**An antibody Fv against a cyanobacterial thioredoxin family protein**

The surface covered by the binder is a mixed patch of helices and loops, with lysines toward one side, glutamates and an arginine toward the other, and tyrosine, histidine, proline and phenylalanine between them. The target is a thioredoxin family protein from Cyanobacteriota, and the binder is an antibody Fv, a paired heavy and light variable domain. Every structure and every ranking here is computed from modelled complexes; none is measured. Whether any of these designs really binds is unknown.

Target sequence: MENTTLIGRYAPDFELRGIDDSVHHLARYLEDLKLVGVVFMCNHCPYVGMYLERLKTIQATFQAQGFTLVGINSNDATQFPEDSFDQMKIFAAERQLNFPYLRDDTQDVARSFHAEKTPQVFLINHQSVICYGGGIDDDPQNGSTIPHRYLEDAILEILRGKAVSVTSGPAVGCSIKWRT
Starting binder, heavy then light chain: VH: DVQLQESGPSLVKPSQTLSLTCSVTGDSITEDIWSWIRKFPGNRLEYMGYVDDDGNTYYNPSLKSRISITRDTSKNQYYLDLNSVTTEDTATYYCANIDKGYWGQGTLVTVSA VL: DIVLTQSPATLSVTPGNSVSLSCRASQSIFNYLHWYQQKSHESPRLLIKYAQFLESGIPSRFRGRGRGTRFRLSINSVETEDFGMYFCQQSFQLPYTFGGGTKLEIK

Predicted structure:
Amino acid sequence: MENTTLIGRYAPDFELRGIDDSVHHLARYLEDLKLVGVVFMCNHCPYVGMYLERLKTIQATFQAQGFTLVGINSNDATQFPEDSFDQMKIFAAERQLNFPYLRDDTQDVARSFHAEKTPQVFLINHQSVICYGGGIDDDPQNGSTIPHRYLEDAILEILRGKAVSVTSGPAVGCSIKWRT
Amino acid sequence: DVQLQESGPSLVKPSQTLSLTCSVTGDSITEDIWSWIRKFPGNRLEYMGYVDDDGNTYYNPSLKSRISITRDTSKNQYYLDLNSVTTEDTATYYCANIDKGYWGQGTLVTVSA
Amino acid sequence: DIVLTQSPATLSVTPGNSVSLSCRASQSIFNYLHWYQQKSHESPRLLIKYAQFLESGIPSRFRGRGRGTRFRLSINSVETEDFGMYFCQQSFQLPYTFGGGTKLEIK
């Protein structure tokens, strides 16, 4: 059985440049916040496109309760220049992104989280522990009236001080574009 | 080098199912999104749908009740089935990885009684 | 569905001259616009992705520009191998859609 092995372990720390031209540190987010959702994402994947408004809604819903999403683009920007840092700035402005968006140019952060997909989310509590790893919901095309809302449910449980009931929902997304 | 090759019948009768195979070499269909596109007489192109790296599918709503896209990862092949065809389905059919710009050579399928 | 309108339908040019092809989208597609070349009896060949990024192996005489609803493909100093059909395609919204094409032919 090869499942995510990071649930319940300390999250890898990272320092990444954000589209605001500042350096972002996971540890500093966790000094001030109850929960951080690291979202591996890119500018061109249709699944990121399908989920983007739902991610923005999650951010808007929970940010006042000590939560933030942090987007990370780890795609190889040499082969896929549409994922470059400059294109990330344009993407964020045009799509009115409401959470930080960081560039993992070496892909080391994606590797340390064992990230495979865009979008894929890891929830990290104030003790730096990964409590959830997976997809947003089971309904990327938004056609179901009763989807399993994996990410939102996990956020609610953690913010209420409860154990996460579903610690890993399947991530539906594009494969991260690795440098080879 | 990545190569995509369409195969299947060149003639299908109305009301039957059009079935095509895309054979992929040099890349794995368990990565990325793999699409079917068709070009009608008169050079109009239509995006039909895809299968992704986990086997999830998208179908153009114009075709949704008639189209099925499946795959066999052990053969590195993916498939198009288009049910209940009419002469309006006569086209050159392409398999493609749009993100990487890989296209097959195309196969002309004529729907005729 | 997002409609892409290409103009002109046919463009006649003497080799060595430069041309510009137009693609207009029915709504903003930001930079999610791609250009293909298709010669007779060949598969489509991706030239430019995301409005401006030249694909590997494509000559630098090809250039794309545009954003939002208006896009252009320019070919500086057209060569004999450039004649054929040119299509734009959008990837902003499913289903992806294609323009009707511009035929580039020798004058």

Binder residues carry the prefix H: or L:, and residues without a prefix belong to the target. Numbering is sequential along each chain, not an antibody scheme. In the starting model, H:Asp32 pairs with Lys177, H:Asp53 and H:Asp54 with Lys117, and H:Tyr50 and H:Asp52 hydrogen-bond to Tyr47. On the light chain, L:Lys49 and L:Arg67 form salt bridges with Glu82 and Glu94, L:Phe30 lies against Glu94 and Arg95, and L:Phe53 sits among Pro81, Glu82 and Gln87. Each round applies one or more swaps to the parent, the best-ranked design so far.

The first round makes H:D53W + L:Q52S, and the result ranks far worse, so the parent stays. H:Asp53, in CDR-H2, gives up its salt bridge with Lys117 and its hydrogen bonds to Ser175; the tryptophan instead lies against Cys42, His44, Cys45 and Cys174. L:Gln52 had only a marginal contact with Gln87, and serine has none. The whole pose moves, and H:Asp32 loses Lys177. The likely problem is bulk, a large ring where a small acid had fitted.

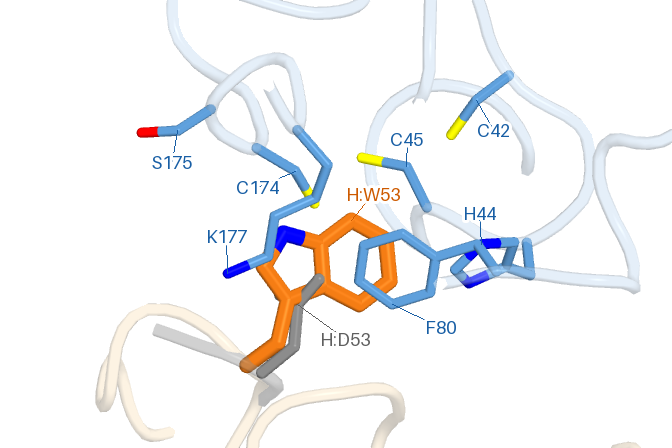
H:D53W near Cys42, His44, Cys45, Cys174 and Lys177, with the old side chain gray, the new one orange, target residues blue, and the old binder laid onto the new pose. Each close-up shows one of several predicted models, with close polar atoms joined by dashes; the text follows the consensus of the predictions, so the two can differ.

Next come H:D52G + L:F53W, and predicted binding is far weaker; the parent is kept. H:Asp52 in CDR-H2 had hydrogen-bonded to Tyr47, and glycine, with no side chain, reaches nothing. L:Trp53 in CDR-L2 touches the same three residues as the phenylalanine did. The lost contact with Tyr47 is the visible difference, though the two swaps are not separated.

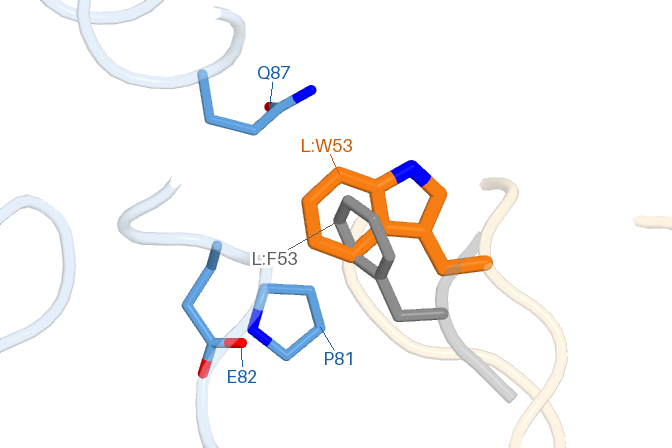
L:F53W beside Pro81, Glu82 and Gln87.

The following round, H:D99E + L:F30Y, ranks better and becomes the parent. H:Asp99 in CDR-H3 had no steady partner, whereas glutamate forms a salt bridge with Lys177, probably because its side chain is longer. L:Tyr30 in CDR-L1 rests on Glu94 and Arg95 just as phenylalanine did. The credit cannot be divided for certain.

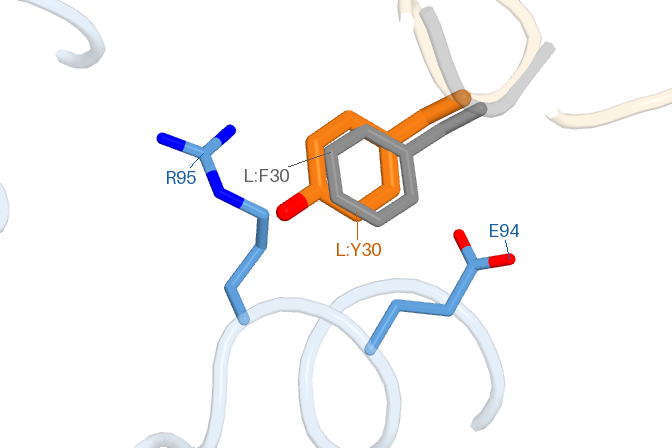
L:F30Y beside Glu94 and Arg95.

H:W34L + H:Y58F then gives a stronger modelled interaction, and both swaps are carried forward. H:Trp34 in CDR-H1 touches no target residue, and neither does its leucine replacement. H:Tyr58 in CDR-H2 only grazes Gln141 in this parent; phenylalanine settles against it, and the backbone of neighbouring H:Thr57 regains a hydrogen bond to the same glutamine. H:Asp52 loses some packing on Tyr47. The less polar ring may suit this contact, but the pair was tried together.

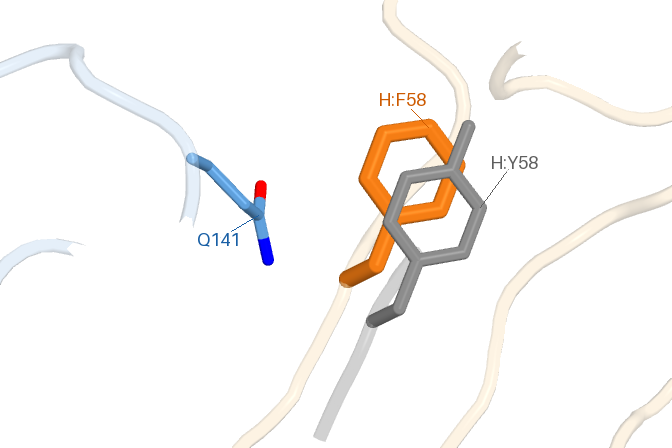
H:Y58F beside Gln141.

With H:D32F + H:D54P + L:Y50L + L:F53R, the design ranks far worse and is set aside. The model gives no trustworthy placement, so new contacts cannot be read. In the parent, H:Asp32 pairs with Lys177, H:Asp54 with Lys117, L:Tyr50 lies on His44 and Glu82, and L:Phe53 fills its place by Pro81. Removing two acids that face lysines is a plausible cause, but four swaps came at once.

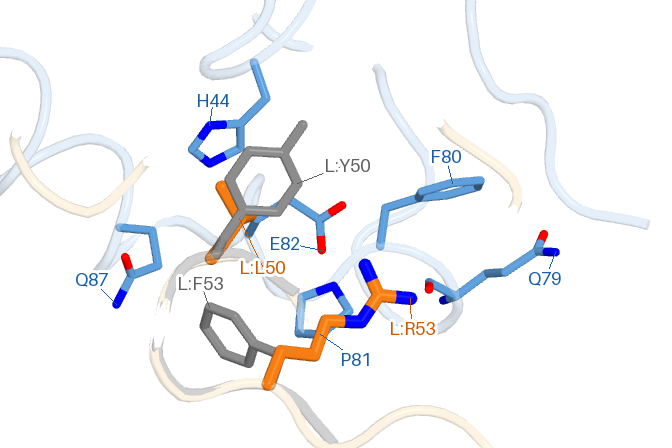
L:F53R and L:Y50L near His44, Pro81, Glu82 and Gln87, with the variant laid onto the earlier design's pose.

H:D53S + H:T57S leaves the ranking about level, and the parent stays. H:Ser53 replaces the salt bridge to Lys117 with a hydrogen bond, while H:Ser57 keeps the bond to Gln141, which comes from the backbone rather than the side chain. A small polar group at 53 seems able to stand in for the acid here.

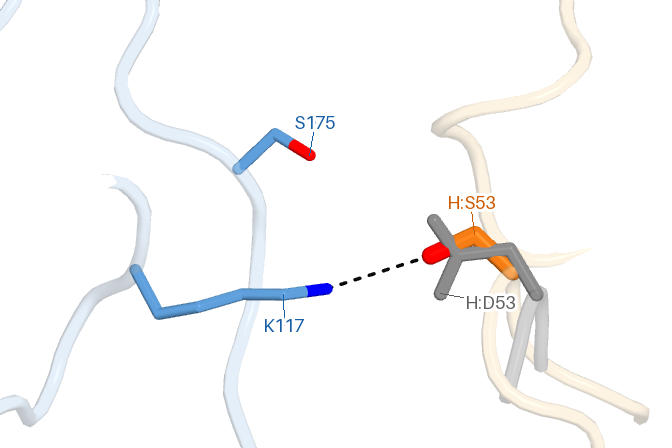
H:D53S beside Lys117 and Ser175.

The round after it combines H:D52W + H:D54P + H:F58M + L:Y50V, and the modelled interaction becomes far weaker; nothing is carried forward. Again no reliable pose emerges. The parent's contacts at these positions are the hydrogen bond to Tyr47, the salt bridge with Lys117, the packing on Gln141, and the tyrosine against His44 and Glu82. Proline cannot supply the charge that H:Asp54 offers Lys117, which may be part of the cause.

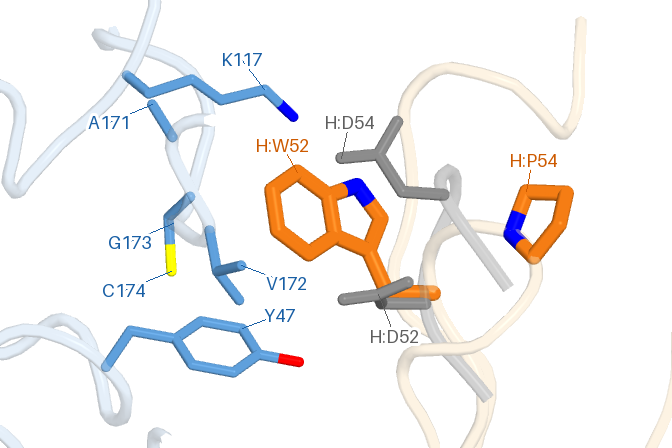
H:D52W and H:D54P near Tyr47, Lys117 and Val172, with the variant laid onto the earlier design's pose.

H:D52N + H:E99W + L:L94Y + L:Y96R ranks far lower, and the parent is unchanged. The placement is too uncertain to interpret. H:Glu99 had held Lys177 through a salt bridge, which a neutral tryptophan cannot form; that is one likely cost. H:Asp52 had bonded to Tyr47, while L:Leu94 and L:Tyr96 in CDR-L3 had only slight contacts, with Met50 and Pro46.

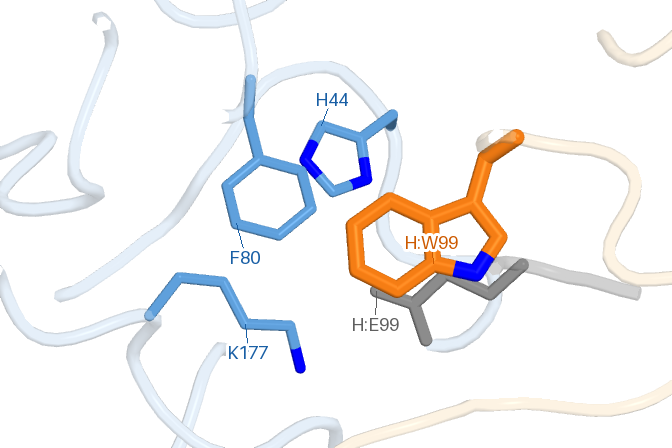
H:E99W near His44, Phe80 and Lys177.

For H:D32E + H:D53S + L:F53L + L:Y96F, predicted binding is weaker, and the parent remains. H:Glu32 keeps the charge of the aspartate but loses the firm salt bridge with Lys177, perhaps because the longer side chain fits less well. H:Ser53 only grazes Lys117 and Ser175, L:Leu53 keeps Glu82 but not Pro81 or Gln87, and L:Phe96 loses a faint contact with Pro46. The share of each is unknown.

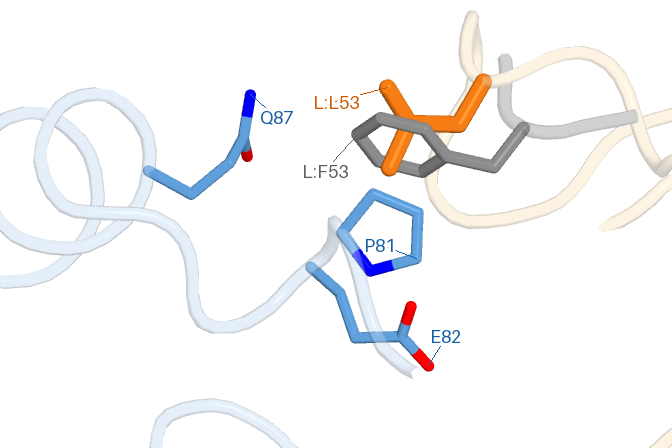
L:F53L beside Pro81, Glu82 and Gln87.

H:N56R + H:I98L + H:K100Y + L:Q52E ranks better and becomes the new parent. H:Arg56 in CDR-H2 lies against Val172, which asparagine had only brushed. H:Tyr100 in CDR-H3 rests on Phe80 and Lys177, where lysine had no steady contact; its aromatic ring probably suits Phe80. H:Leu98 touches nothing, and L:Glu52 only grazes Gln87. Nearby, H:Asp32 gains Cys174 and the backbone of Ser175, and H:Glu99 gains a hydrogen bond to His44. The gain belongs to the group.

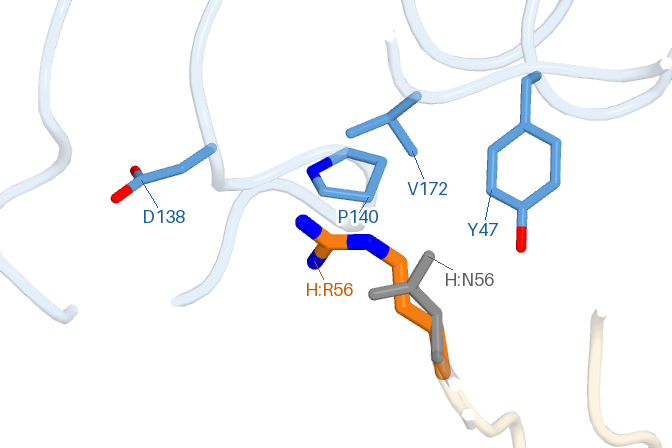
H:N56R near Tyr47, Asp138, Pro140 and Val172.

H:Y100V + L:Y30R follows, and it ranks far worse than the parent, which is retained. H:Val100 still meets Phe80 but no longer Lys177, and H:Glu99 loses its bond to His44. L:Arg30 stays against Glu94 and Arg95, yet places a positive charge close to Arg95, a probable source of repulsion.

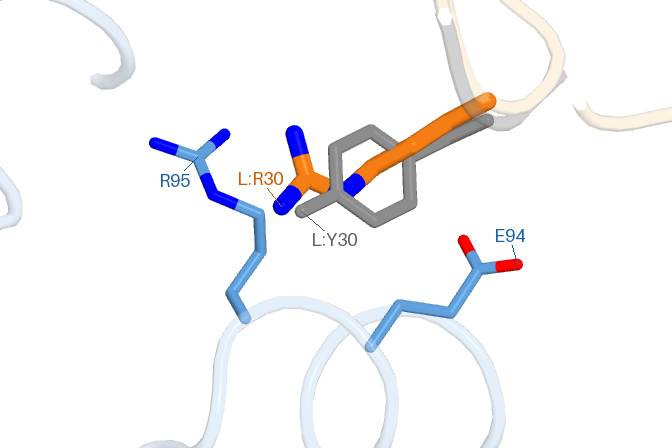
L:Y30R beside Glu94 and Arg95.

In the next round, L:Y30E + L:K49M makes predicted binding far weaker, so the parent holds. L:Glu30 gains a salt bridge with Arg95 but also sits near Glu94, which has the same charge. L:Lys49, a framework residue, had paired with Glu82 and bonded to the backbone of Gln79; methionine has no charge and keeps neither. That loss is a likely contributor, though the swaps were not tested apart.

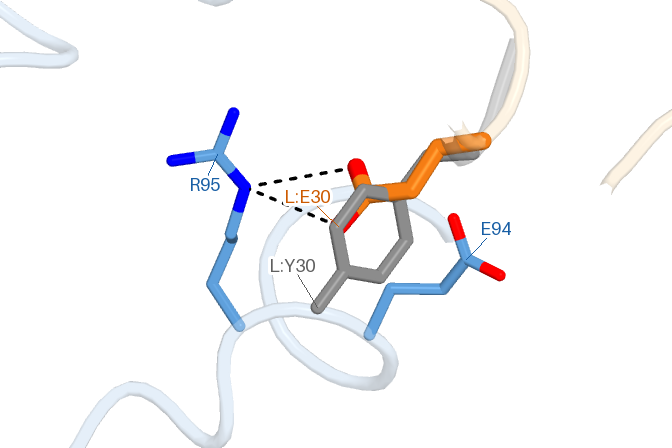
L:Y30E beside Glu94 and Arg95.

H:E99L + L:Y32L also ranks far worse, and the parent stays. H:Leu99 packs on Phe80 and Lys177 but cannot replace the salt bridge to Lys177 or the hydrogen bond to His44. L:Leu32 loses the bond that tyrosine made to the backbone of Asn43. Both replacements give up polar partners, which probably outweighs the added greasy contact.

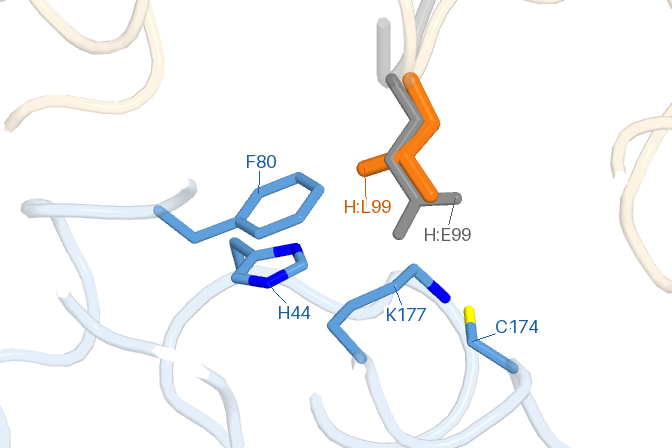
H:E99L near His44, Phe80, Cys174 and Lys177.

H:Y100F + L:E52D brings a far weaker modelled interaction, and the parent is kept. The pose shifts: H:Phe100 touches no target residue, and H:Asp32 loses Cys174 and Ser175. L:Asp52 drops a contact that was already faint. Phenylalanine differs from tyrosine only by lacking the hydroxyl, so that polar group may matter, but the contacts do not show how.

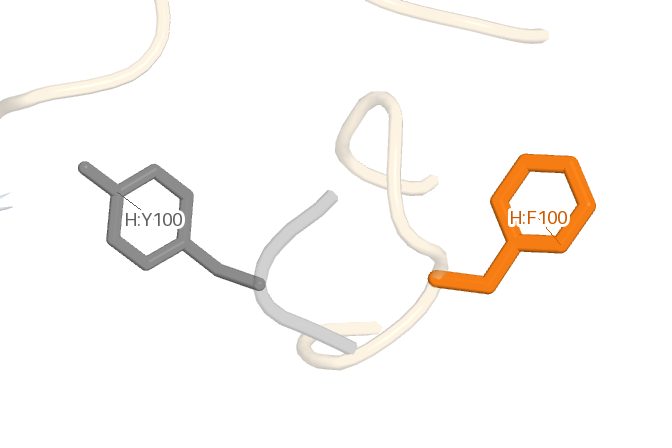
H:Y100F with the old binder laid onto the new pose, where no target residue is close enough to be drawn.

L:Y30F + L:F53L comes out about even with the parent, which stays in place. L:Phe30 keeps Glu94 and Arg95, and L:Leu53 keeps Pro81 and Glu82 while losing Gln87. H:Glu99 loses its bond to His44, and L:Arg67 its packing on Glu94. Both replacements remain hydrophobic, which may be why so little changes overall.

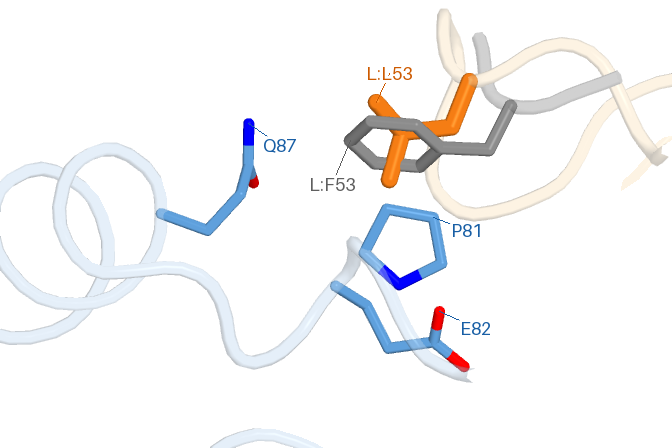
L:F53L beside Pro81, Glu82 and Gln87.

L:F53S + L:Y96W ranks worse, and the parent is not replaced. L:Ser53 reaches none of Pro81, Glu82 and Gln87, presumably because it is too small. L:Trp96 does pack on Pro46, and L:Leu94 on Met50, but H:Tyr100 loses Lys177. The new contacts do not make up the difference.

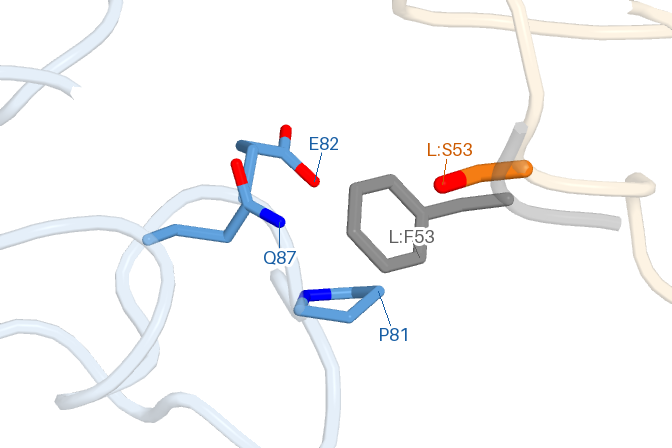
L:F53S beside Pro81, Glu82 and Gln87.

The overall best is therefore the design formed by H:N56R + H:I98L + H:K100Y + L:Q52E on top of the earlier accepted swaps, and it ranks far better than the starting binder.

Final binder, heavy then light chain: VH: DVQLQESGPSLVKPSQTLSLTCSVTGDSITEDILSWIRKFPGNRLEYMGYVDDDGRTFYNPSLKSRISITRDTSKNQYYLDLNSVTTEDTATYYCANLEYGYWGQGTLVTVSA VL: DIVLTQSPATLSVTPGNSVSLSCRASQSIYNYLHWYQQKSHESPRLLIKYAEFLESGIPSRFRGRGRGTRFRLSINSVETEDFGMYFCQQSFQLPYTFGGGTKLEIK

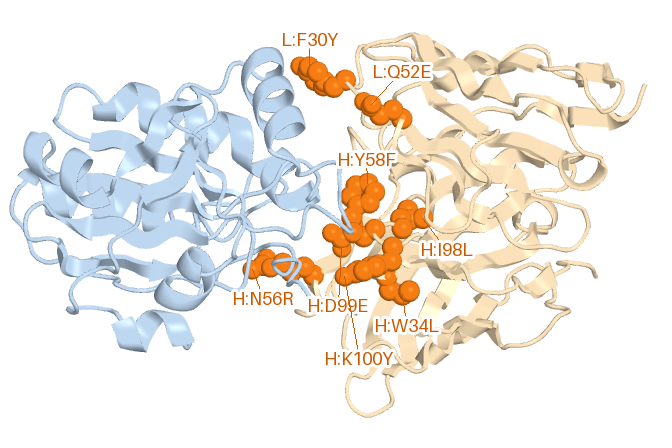
The whole final complex, with the target pale blue, the binder pale orange, and the side chains that differ from the start shown as orange spheres.

Taken together, the predictions favor a heavy chain that brings acids to the target's lysines. H:Glu99 and H:Asp32 both serve Lys177, and every replacement tried for either ranks lower, though always alongside other swaps. H:Asp52 suits Tyr47, and glycine, tryptophan and asparagine all appear there only in much weaker designs. H:Asp54 faces Lys117, and proline is best avoided. At H:53, aspartate or perhaps serine is tolerated, while tryptophan is a poor prospect. Position H:100 favors tyrosine over valine or phenylalanine, H:58 a phenylalanine against Gln141, and H:56 possibly an arginine beside Val172.

The light chain wants a flat aromatic at L:30, either tyrosine or phenylalanine, and no charge between Glu94 and Arg95. L:Lys49 appears worth keeping for Glu82, L:Tyr32 for Asn43, and L:Tyr50 for His44 and Glu82. L:53 calls for a hydrophobic side chain of moderate size: phenylalanine is the safest choice and leucine may serve, whereas serine is too small, and arginine and tryptophan occur only in designs that rank far worse. Since nearly all these swaps were tried in company, each preference is a lead to test singly, not a settled rule.